The target was an AA1-like domain-containing protein from Lasiodiplodia, possibly just one domain of it: MKFITAAAATAAAALLNAAAALAPPTPSSDPSVVATYLIQDFLIGFVDNVVSFKVGMINGETAAECSTSGSAVVSNQSYTCNNSYFSFTLDTDELPFNLTLRENWDQGPIAGSTLIFYHSQNVVIQLRYVE

The starting binder was a nanobody, numbered here sequentially along its chain: QVQLQESGGGLVQAGGSLRLSCAASGSISNADFLDWDRQAPGKQRELVATILGNGRPLYADSVKGRFTISRDNAKNTVYLQMNSLKPEDTAVYYCNAFFVRGSTGYDDYWGQGTQVTVSS

Predicted structure:
């Protein structure tokens, strides 16, 4: 079992150490966070050069679908999603991989990063204004 | 459809070496990831080393410089050379082959594991 997500890794220290996962979450939010998304259905393959995931909203809607099918993933190169407001980079030089999601807002671009494995569900990513 | 069988585990003193083998019943040449994972008692299974489908190896920080992953596609076999072994390397080691199928599907095959015990 290899796909402990970052959201599942926050709760999944709890999956494999259940007592720690039951600590109640603090409801306070970081005011610098502009948007919170879930990286869903993340899959990466190096034979046919596939990267695929969805950007899920907390309310259950999909904000974007992101893919690089048919092109070799160049570490840290930017790729645009089906919604042109979203783009991503993926650092594959080390394990776990580091996914950076960028979104263009009227008030300026926002970005955030999360560690991610080959096949991941519901990884939380928090975006902040790029300084 | 692919069966994996690990071998080469055993008891070794700290500072020693072991070589693990993972024999596959079918082709592993198109695997997107060929991995060695380990699990110590009471701990999470952790990824130790992988060969990506493009041939590039990657390692967990805890084993870099000490372990080397390799494969022989003609023999459908993955290897883990473990040098400078430490007691904290004691675990069951599992072989895994992961295949991406199209843009959204995958197949994931695991071996049964082989015990490595490093005495101090």
């Amino acid at each position: 079992m290899k796909f402990i997500t970052a959201a599942a890794a926050t709760a999944a220290a709890a999956l494999l150490n259940a007592a720690a996962a039951l600590a109640p979450p603090t409801p306070s939010s970081d005011p610098s966070v502009v948007a919170t998304y879930l990286i869903q259905d993340f899959l990466i393959g190096f034979v046919d050069n596939v990267v695929s995931f969805k950007v899920g909203m907390i309310n259950g809607e999909t904000a974007a679908e992101c893919s690089t099918s048919g092109s070799a993933v160049v570490s840290n190169q930017s790729y645009t999603c089906n919604n042109s407001y979203f783009s991503f980079t993926l650092d594959t030089d080390e394990l776990p991989f580091n996914l950076t999601l960028r979104e263009n807002w009227d008030q300026g671009p926002i970005a955030g990063s999360t560690l991610i494995f080959y096949h991941s569900q519901n990884v939380v990513i928090q975006l902040r204004y790029v300084e | 459809q692919v069966q994996l069988q690990e071998s080469g585990g055993g008891l070794v003193q700290a500072g020693g070496s072991l070589r693990l083998s993972c024999a596959a019943s079918g082709s592993i040449s198109n695997a997107d990831f060929l991995d060695w994972d380990r699990q110590a008692p009471g701990k999470q299974r952790e990824l130790v080393a992988t060969i990506l489908g493009n041939g590039r190896p990657l390692y967990a920080d805890s084993v870099k410089g000490r372990f080397t992953i390799s494969r022989d596609n003609a023999k459908n076999t993955v290897y883990l050379q473990m040098n400078s072994l430490k007691p904290e390397d004691t675990a069951v080691y599992y072989c895994n082959a992961f295949f991406v199928r199209g843009s959204t599907g995958y197949d994931d095959y695991w071996g049964q594991g082989t015990q490595v015990t490093v005495s101090s």

The site combined a largely hydrophobic patch of the target (L43, I44, F46, V47, L95, F97, Y118) with charges at K2, D93 and E94. The nanobody laid F33 into that patch, rested F98 and V100 against target L43, and paired D35 and D37 with target K2. All structures and outcomes here were computed, so experiments might tell a different story.

## Step 1: L52Q/R56K/V100P

This variant ranked far lower, with no reliable docking. In the baseline, CDR2 residues L52 and R56 had engaged target F46 and T92/D93 respectively, while V100 in CDR3 covered target L43, G45 and V50. Disturbing both loops may have been too much, but no single change could be blamed.

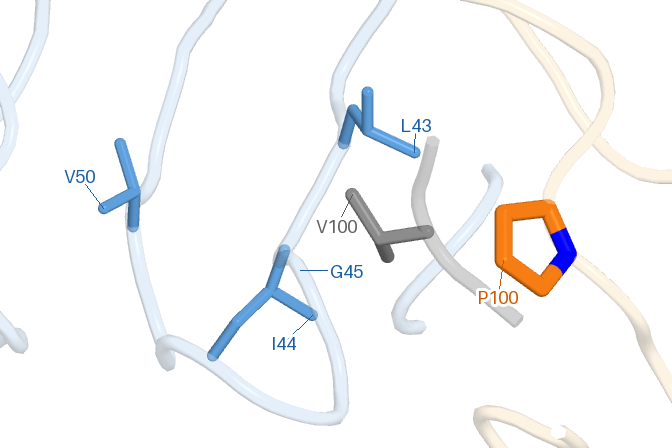
V100P near target L43, G45 and V50, with the old side chain gray, the new one orange and target residues blue. Each close-up shows one of several predicted models, with close polar atoms joined by dashes; only those that persist from model to model count as bonds in the text.

## Step 2: F33Y/R56K/V100P

The modelled interface deteriorated and the binder shifted. In CDR1, Y33 gained a hydrogen bond to the target I44 backbone but lost target F97. K56 kept the salt bridge to target D93 without arginine's bonds to T92. P100 abandoned valine's contacts and F98 left target L43, suggesting that lost packing outweighed the new bond.

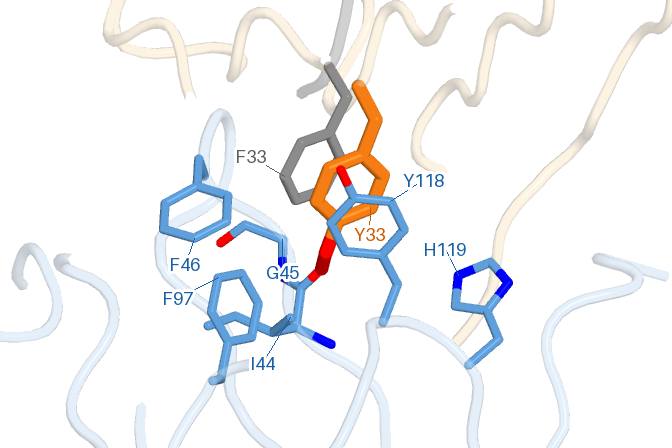
F33Y among target I44, F46, F97 and Y118.

## Step 3: L52Y/R56N/V100R

Predicted binding was much weaker, and no dependable pose emerged. Arginine plausibly suited the hydrophobic surface under V100 poorly, tyrosine may have crowded target F46, and asparagine could not form a salt bridge with target D93.

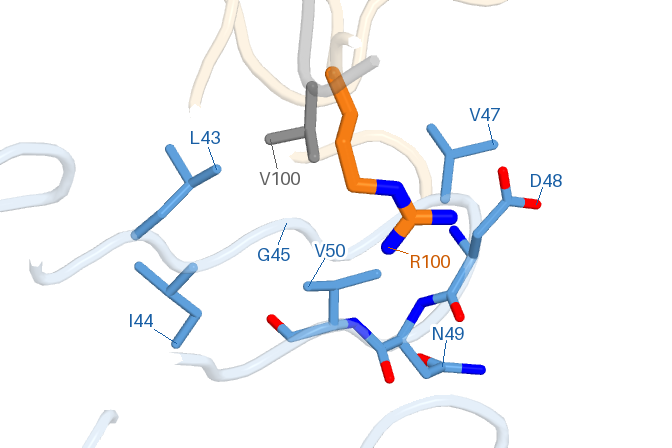
V100R laid onto the baseline pose, near target L43, G45 and V50.

## Step 4: F33H/R56H/Y106H

The design ranked lower. Of phenylalanine's partners, H33 retained only target Y118, and H56 made no lasting contact. In CDR3, H106 still leaned on target H119 but lost the hydrogen bond to it and the contact with L43. The smaller histidines apparently could not reach as far.

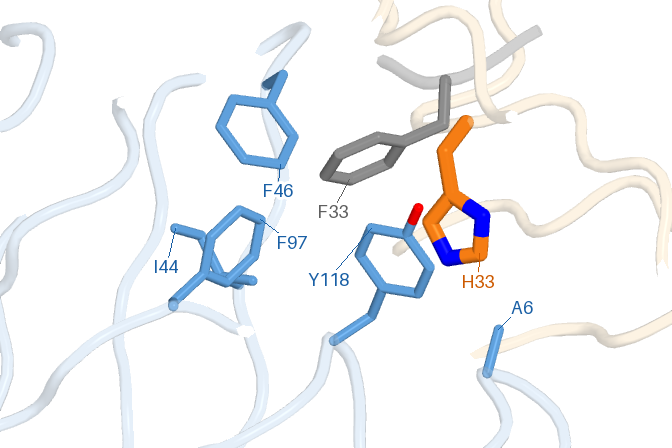
F33H with target I44, F46, F97 and Y118.

## Step 5: G53V/L58F

This pair was predicted to bind more tightly and became the baseline. G53 had only grazed target F46 and V47, whereas valine sat against both. Also in CDR2, F58 kept target L95 and traded F97 for E94.

Elsewhere, binder L47 left target L95 and R56 lost its salt bridge, while an unfavorable approach of binder D61 to target E94 disappeared. Added hydrophobic coverage and reduced repulsion could both have helped.

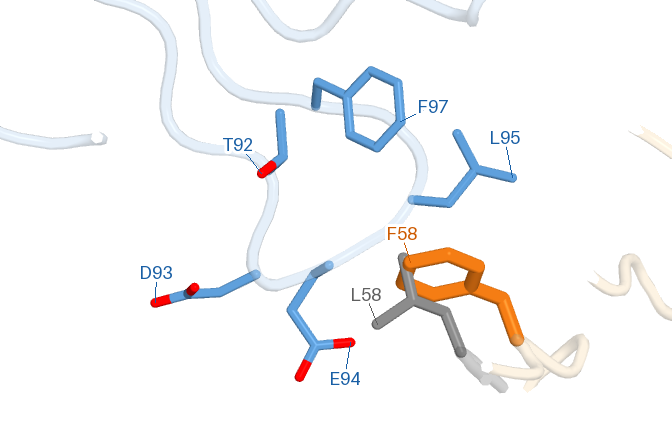
L58F beside target E94, L95 and F97.

## Step 6: T50I/L52Q/F58Y

The ranking fell sharply, and the complex could not be modelled with confidence. These CDR2 positions had covered target F46, E94 and L95. Glutamine and tyrosine brought polar groups to mostly hydrophobic contacts, and isoleucine added bulk beside target L95. L52Q had also featured in step 1, though never alone.

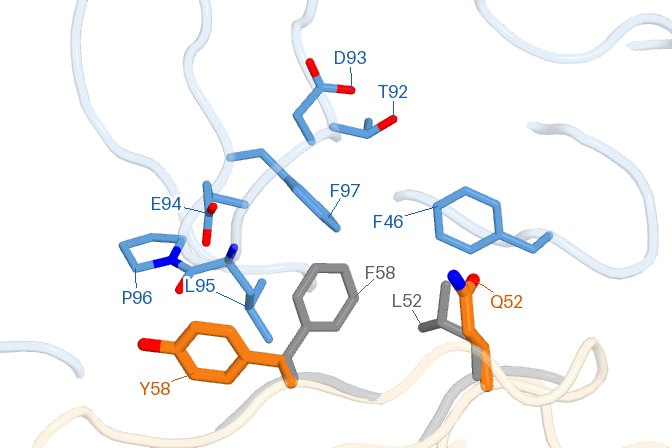
F58Y and L52Q laid onto the baseline pose, near target F46, E94 and L95.

## Step 7: F33Q/R56G/N96R

The variant ranked far lower and found no convincing pose. It removed the ring lying on target I44, F46 and Y118, along with the side chain reaching the target T92/D93 backbone. N96, by then hydrogen-bonded to target Y118, became a positive residue near target K2, which probably added repulsion.

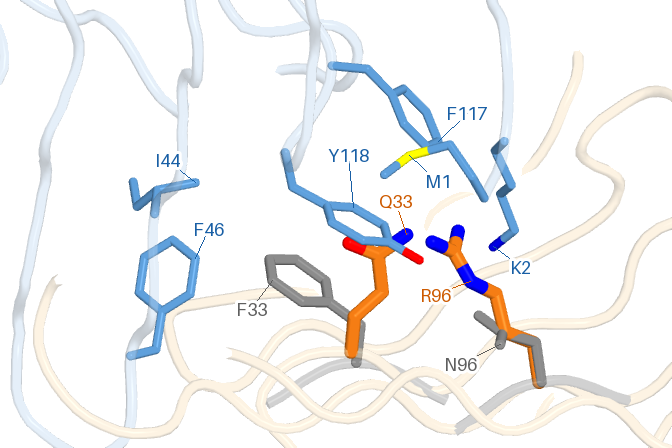
F33Q and N96R laid onto the baseline pose, near target K2, I44, F46 and Y118.

## Step 8: N30S/T50S/L52T

The modelled interface improved, and all three changes were carried forward. S30, like the asparagine before it, only brushed target V47. S50 loosened its contact with target L95, and T52 kept leucine's contact with target F46.

The gains appeared elsewhere: F33 and F58 both reached target F97, and binder L47 regained target L95. Smaller side chains may have let these neighbors settle closer.

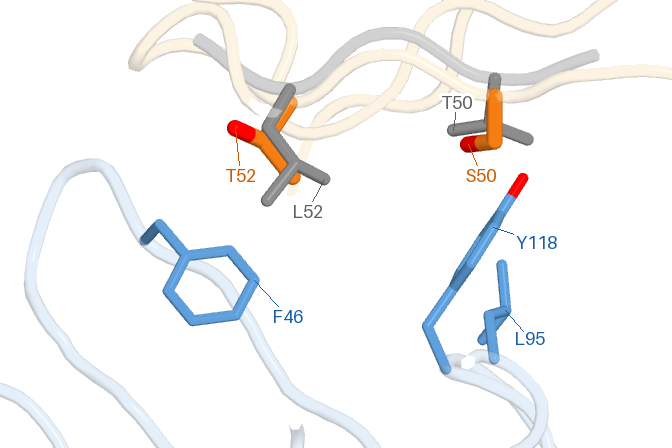
T50S and L52T with target F46, L95 and Y118.

## Step 9: N54S/S103G/D108A

Binding was predicted to be much weaker, with no trustworthy pose. N54 had scarcely met target F46, S103 had bonded through its backbone to target S52, and D108 had hydrogen-bonded to the target M1 backbone. Losing that last bond or loosening CDR3 with glycine might have mattered, but these modest contacts did not explain so large a drop.

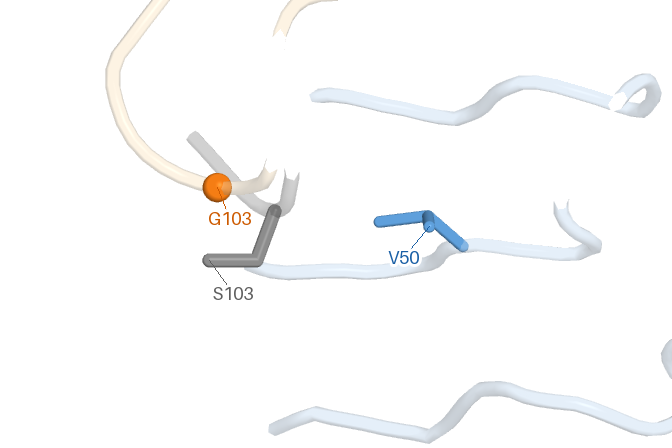
S103G laid onto the baseline pose, near target V50.

## Step 10: F58L/G105L/Y106P

The modelled interface deteriorated badly as the binder moved. L58 held target L95 but gave up E94 and F97. L105 found no stable partner, P106 exchanged target H119 for L43, and N96 lost its bond to target Y118. Replacing a flexible glycine and placing proline next to it may have distorted CDR3.

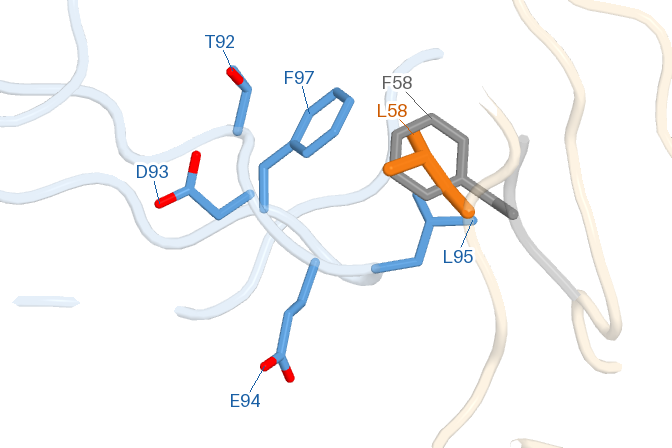
F58L beside target E94, L95 and F97.

## Step 11: R56K/N96D/S103R

This combination ranked higher and became the baseline. D96 exchanged asparagine's hydrogen bond to target Y118 for a salt bridge with target K2, joining D35 and D37 around that lysine. K56 preserved the bonds to the target T92/D93 backbone, with less packing, and R103 kept the backbone bond to target S52.

The new charge pair was the likeliest benefit, although it was not isolated. Lysine at 56, present in the unsuccessful steps 1 and 2, was evidently tolerated here.

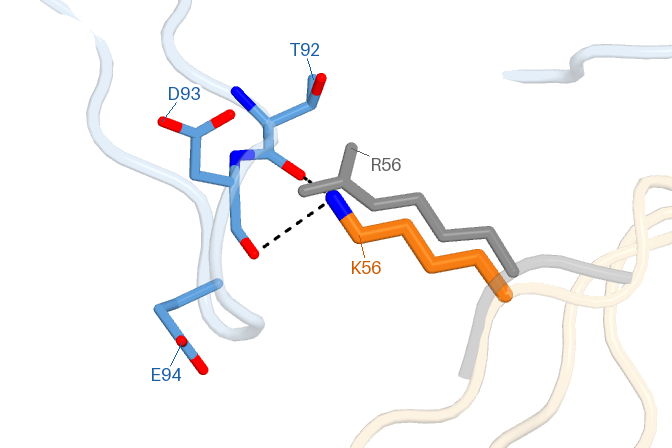
R56K at target T92, D93 and E94.

## Step 12: D96E/R103Q

The ranking was essentially unchanged, so the baseline stayed. E96 kept the salt bridge to target K2 but no longer packed against it. Q103 retained the bond to target S52, met V50 and bonded to the T68 backbone, while binder E46 reached target T5. The extra contacts brought no net predicted gain.

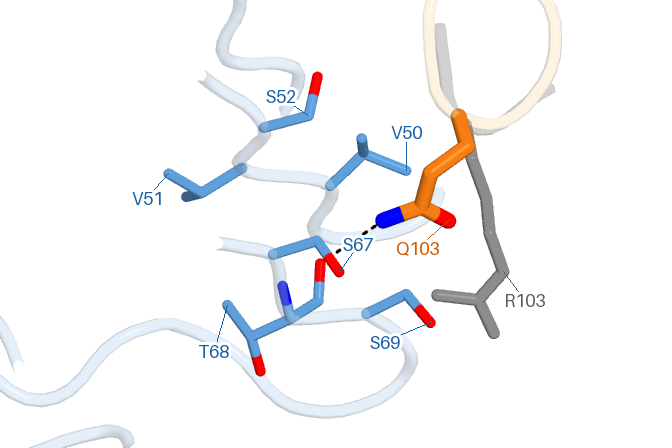
R103Q near target V50, S52 and T68.

## Step 13: G102Y/R103F

The variant was predicted to bind more weakly. G102 had lain lightly on target V50, but neither new ring made a persistent contact. The backbone bond to target S52 vanished, although Y106 regained target L43. The aromatics probably changed how this part of CDR3 lay.

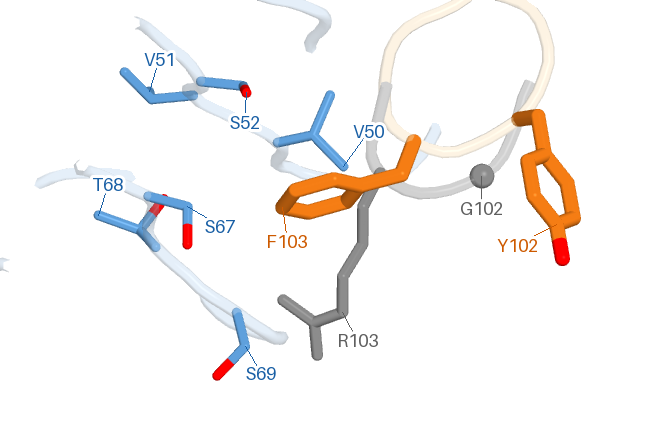
R103F and G102Y near target V50, S52 and T68.

## Step 14: F33Q/N54Y/G105S

This design ranked far lower and could not be placed reliably. N54 and G105 had made only glancing contacts with target F46 and L43, whereas F33 had spanned target I44, F46, F97 and Y118. As in step 7, losing that ring was a plausible cause.

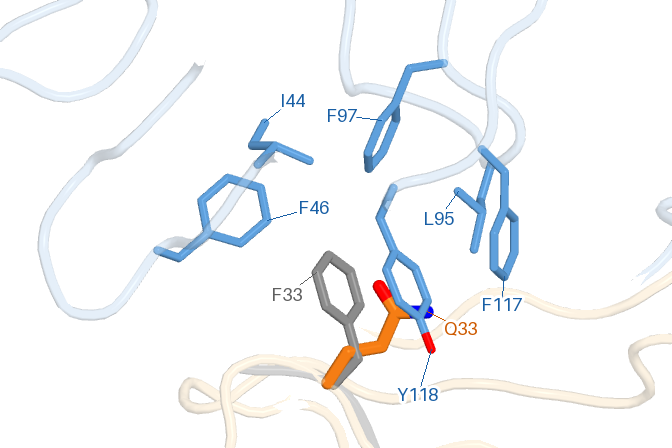
F33Q laid onto the baseline pose, among target I44, F46, F97 and Y118.

## Step 15: D35E/V100S/R103F

Predicted binding weakened greatly, leaving no credible pose. D35 had linked target K2 and Y118, an arrangement the longer glutamate may not have fitted. Serine offered less hydrophobic surface to target L43 and G45, and F103 had already accompanied a loss in step 13.

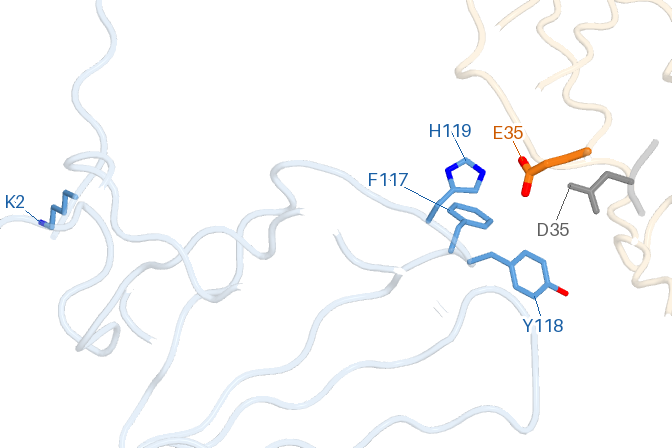
D35E near target K2 and Y118.

## The resulting design

The best design came from step 11 and carried N30S/T50S/L52T/G53V/R56K/L58F/N96D/S103R. It ranked far above the start, with a confidently modelled interface.

Its sequence was: QVQLQESGGGLVQAGGSLRLSCAASGSISSADFLDWDRQAPGKQRELVASITVNGKPFYADSVKGRFTISRDNAKNTVYLQMNSLKPEDTAVYYCDAFFVRGRTGYDDYWGQGTQVTVSS

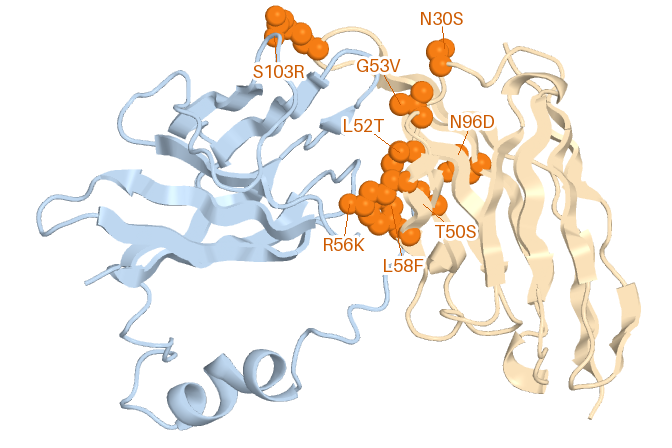
The whole complex, with the target pale blue, the binder pale orange and the side chains that differ from the start as orange spheres.

The predictions favored hydrophobic coverage of the target's central patch: binder F33 on I44, F46, F97 and Y118; F58 on L95 and F97; V53 on F46 and V47; and F98 and V100 on L43. Compact residues at binder positions 50 and 52 went with fuller packing by their neighbors.

Around that core, they favored acids at binder 35, 37 and 96 facing target K2, and lysine or arginine at 56 reaching target T92/D93. Binder D32 bonded to the target F46/V47 backbone, K64 paired with target E94, and Y106 rested on target H119. Serine, arginine and glutamine at binder 103 all maintained the backbone bond to target S52.

The changes to avoid, by these predictions, were replacing binder F33 or V100, placing glutamine or tyrosine at 52, adding positive charge near target K2, and putting aromatics at 102 and 103 or proline at 106. Because every step combined changes, each preference remained an inference.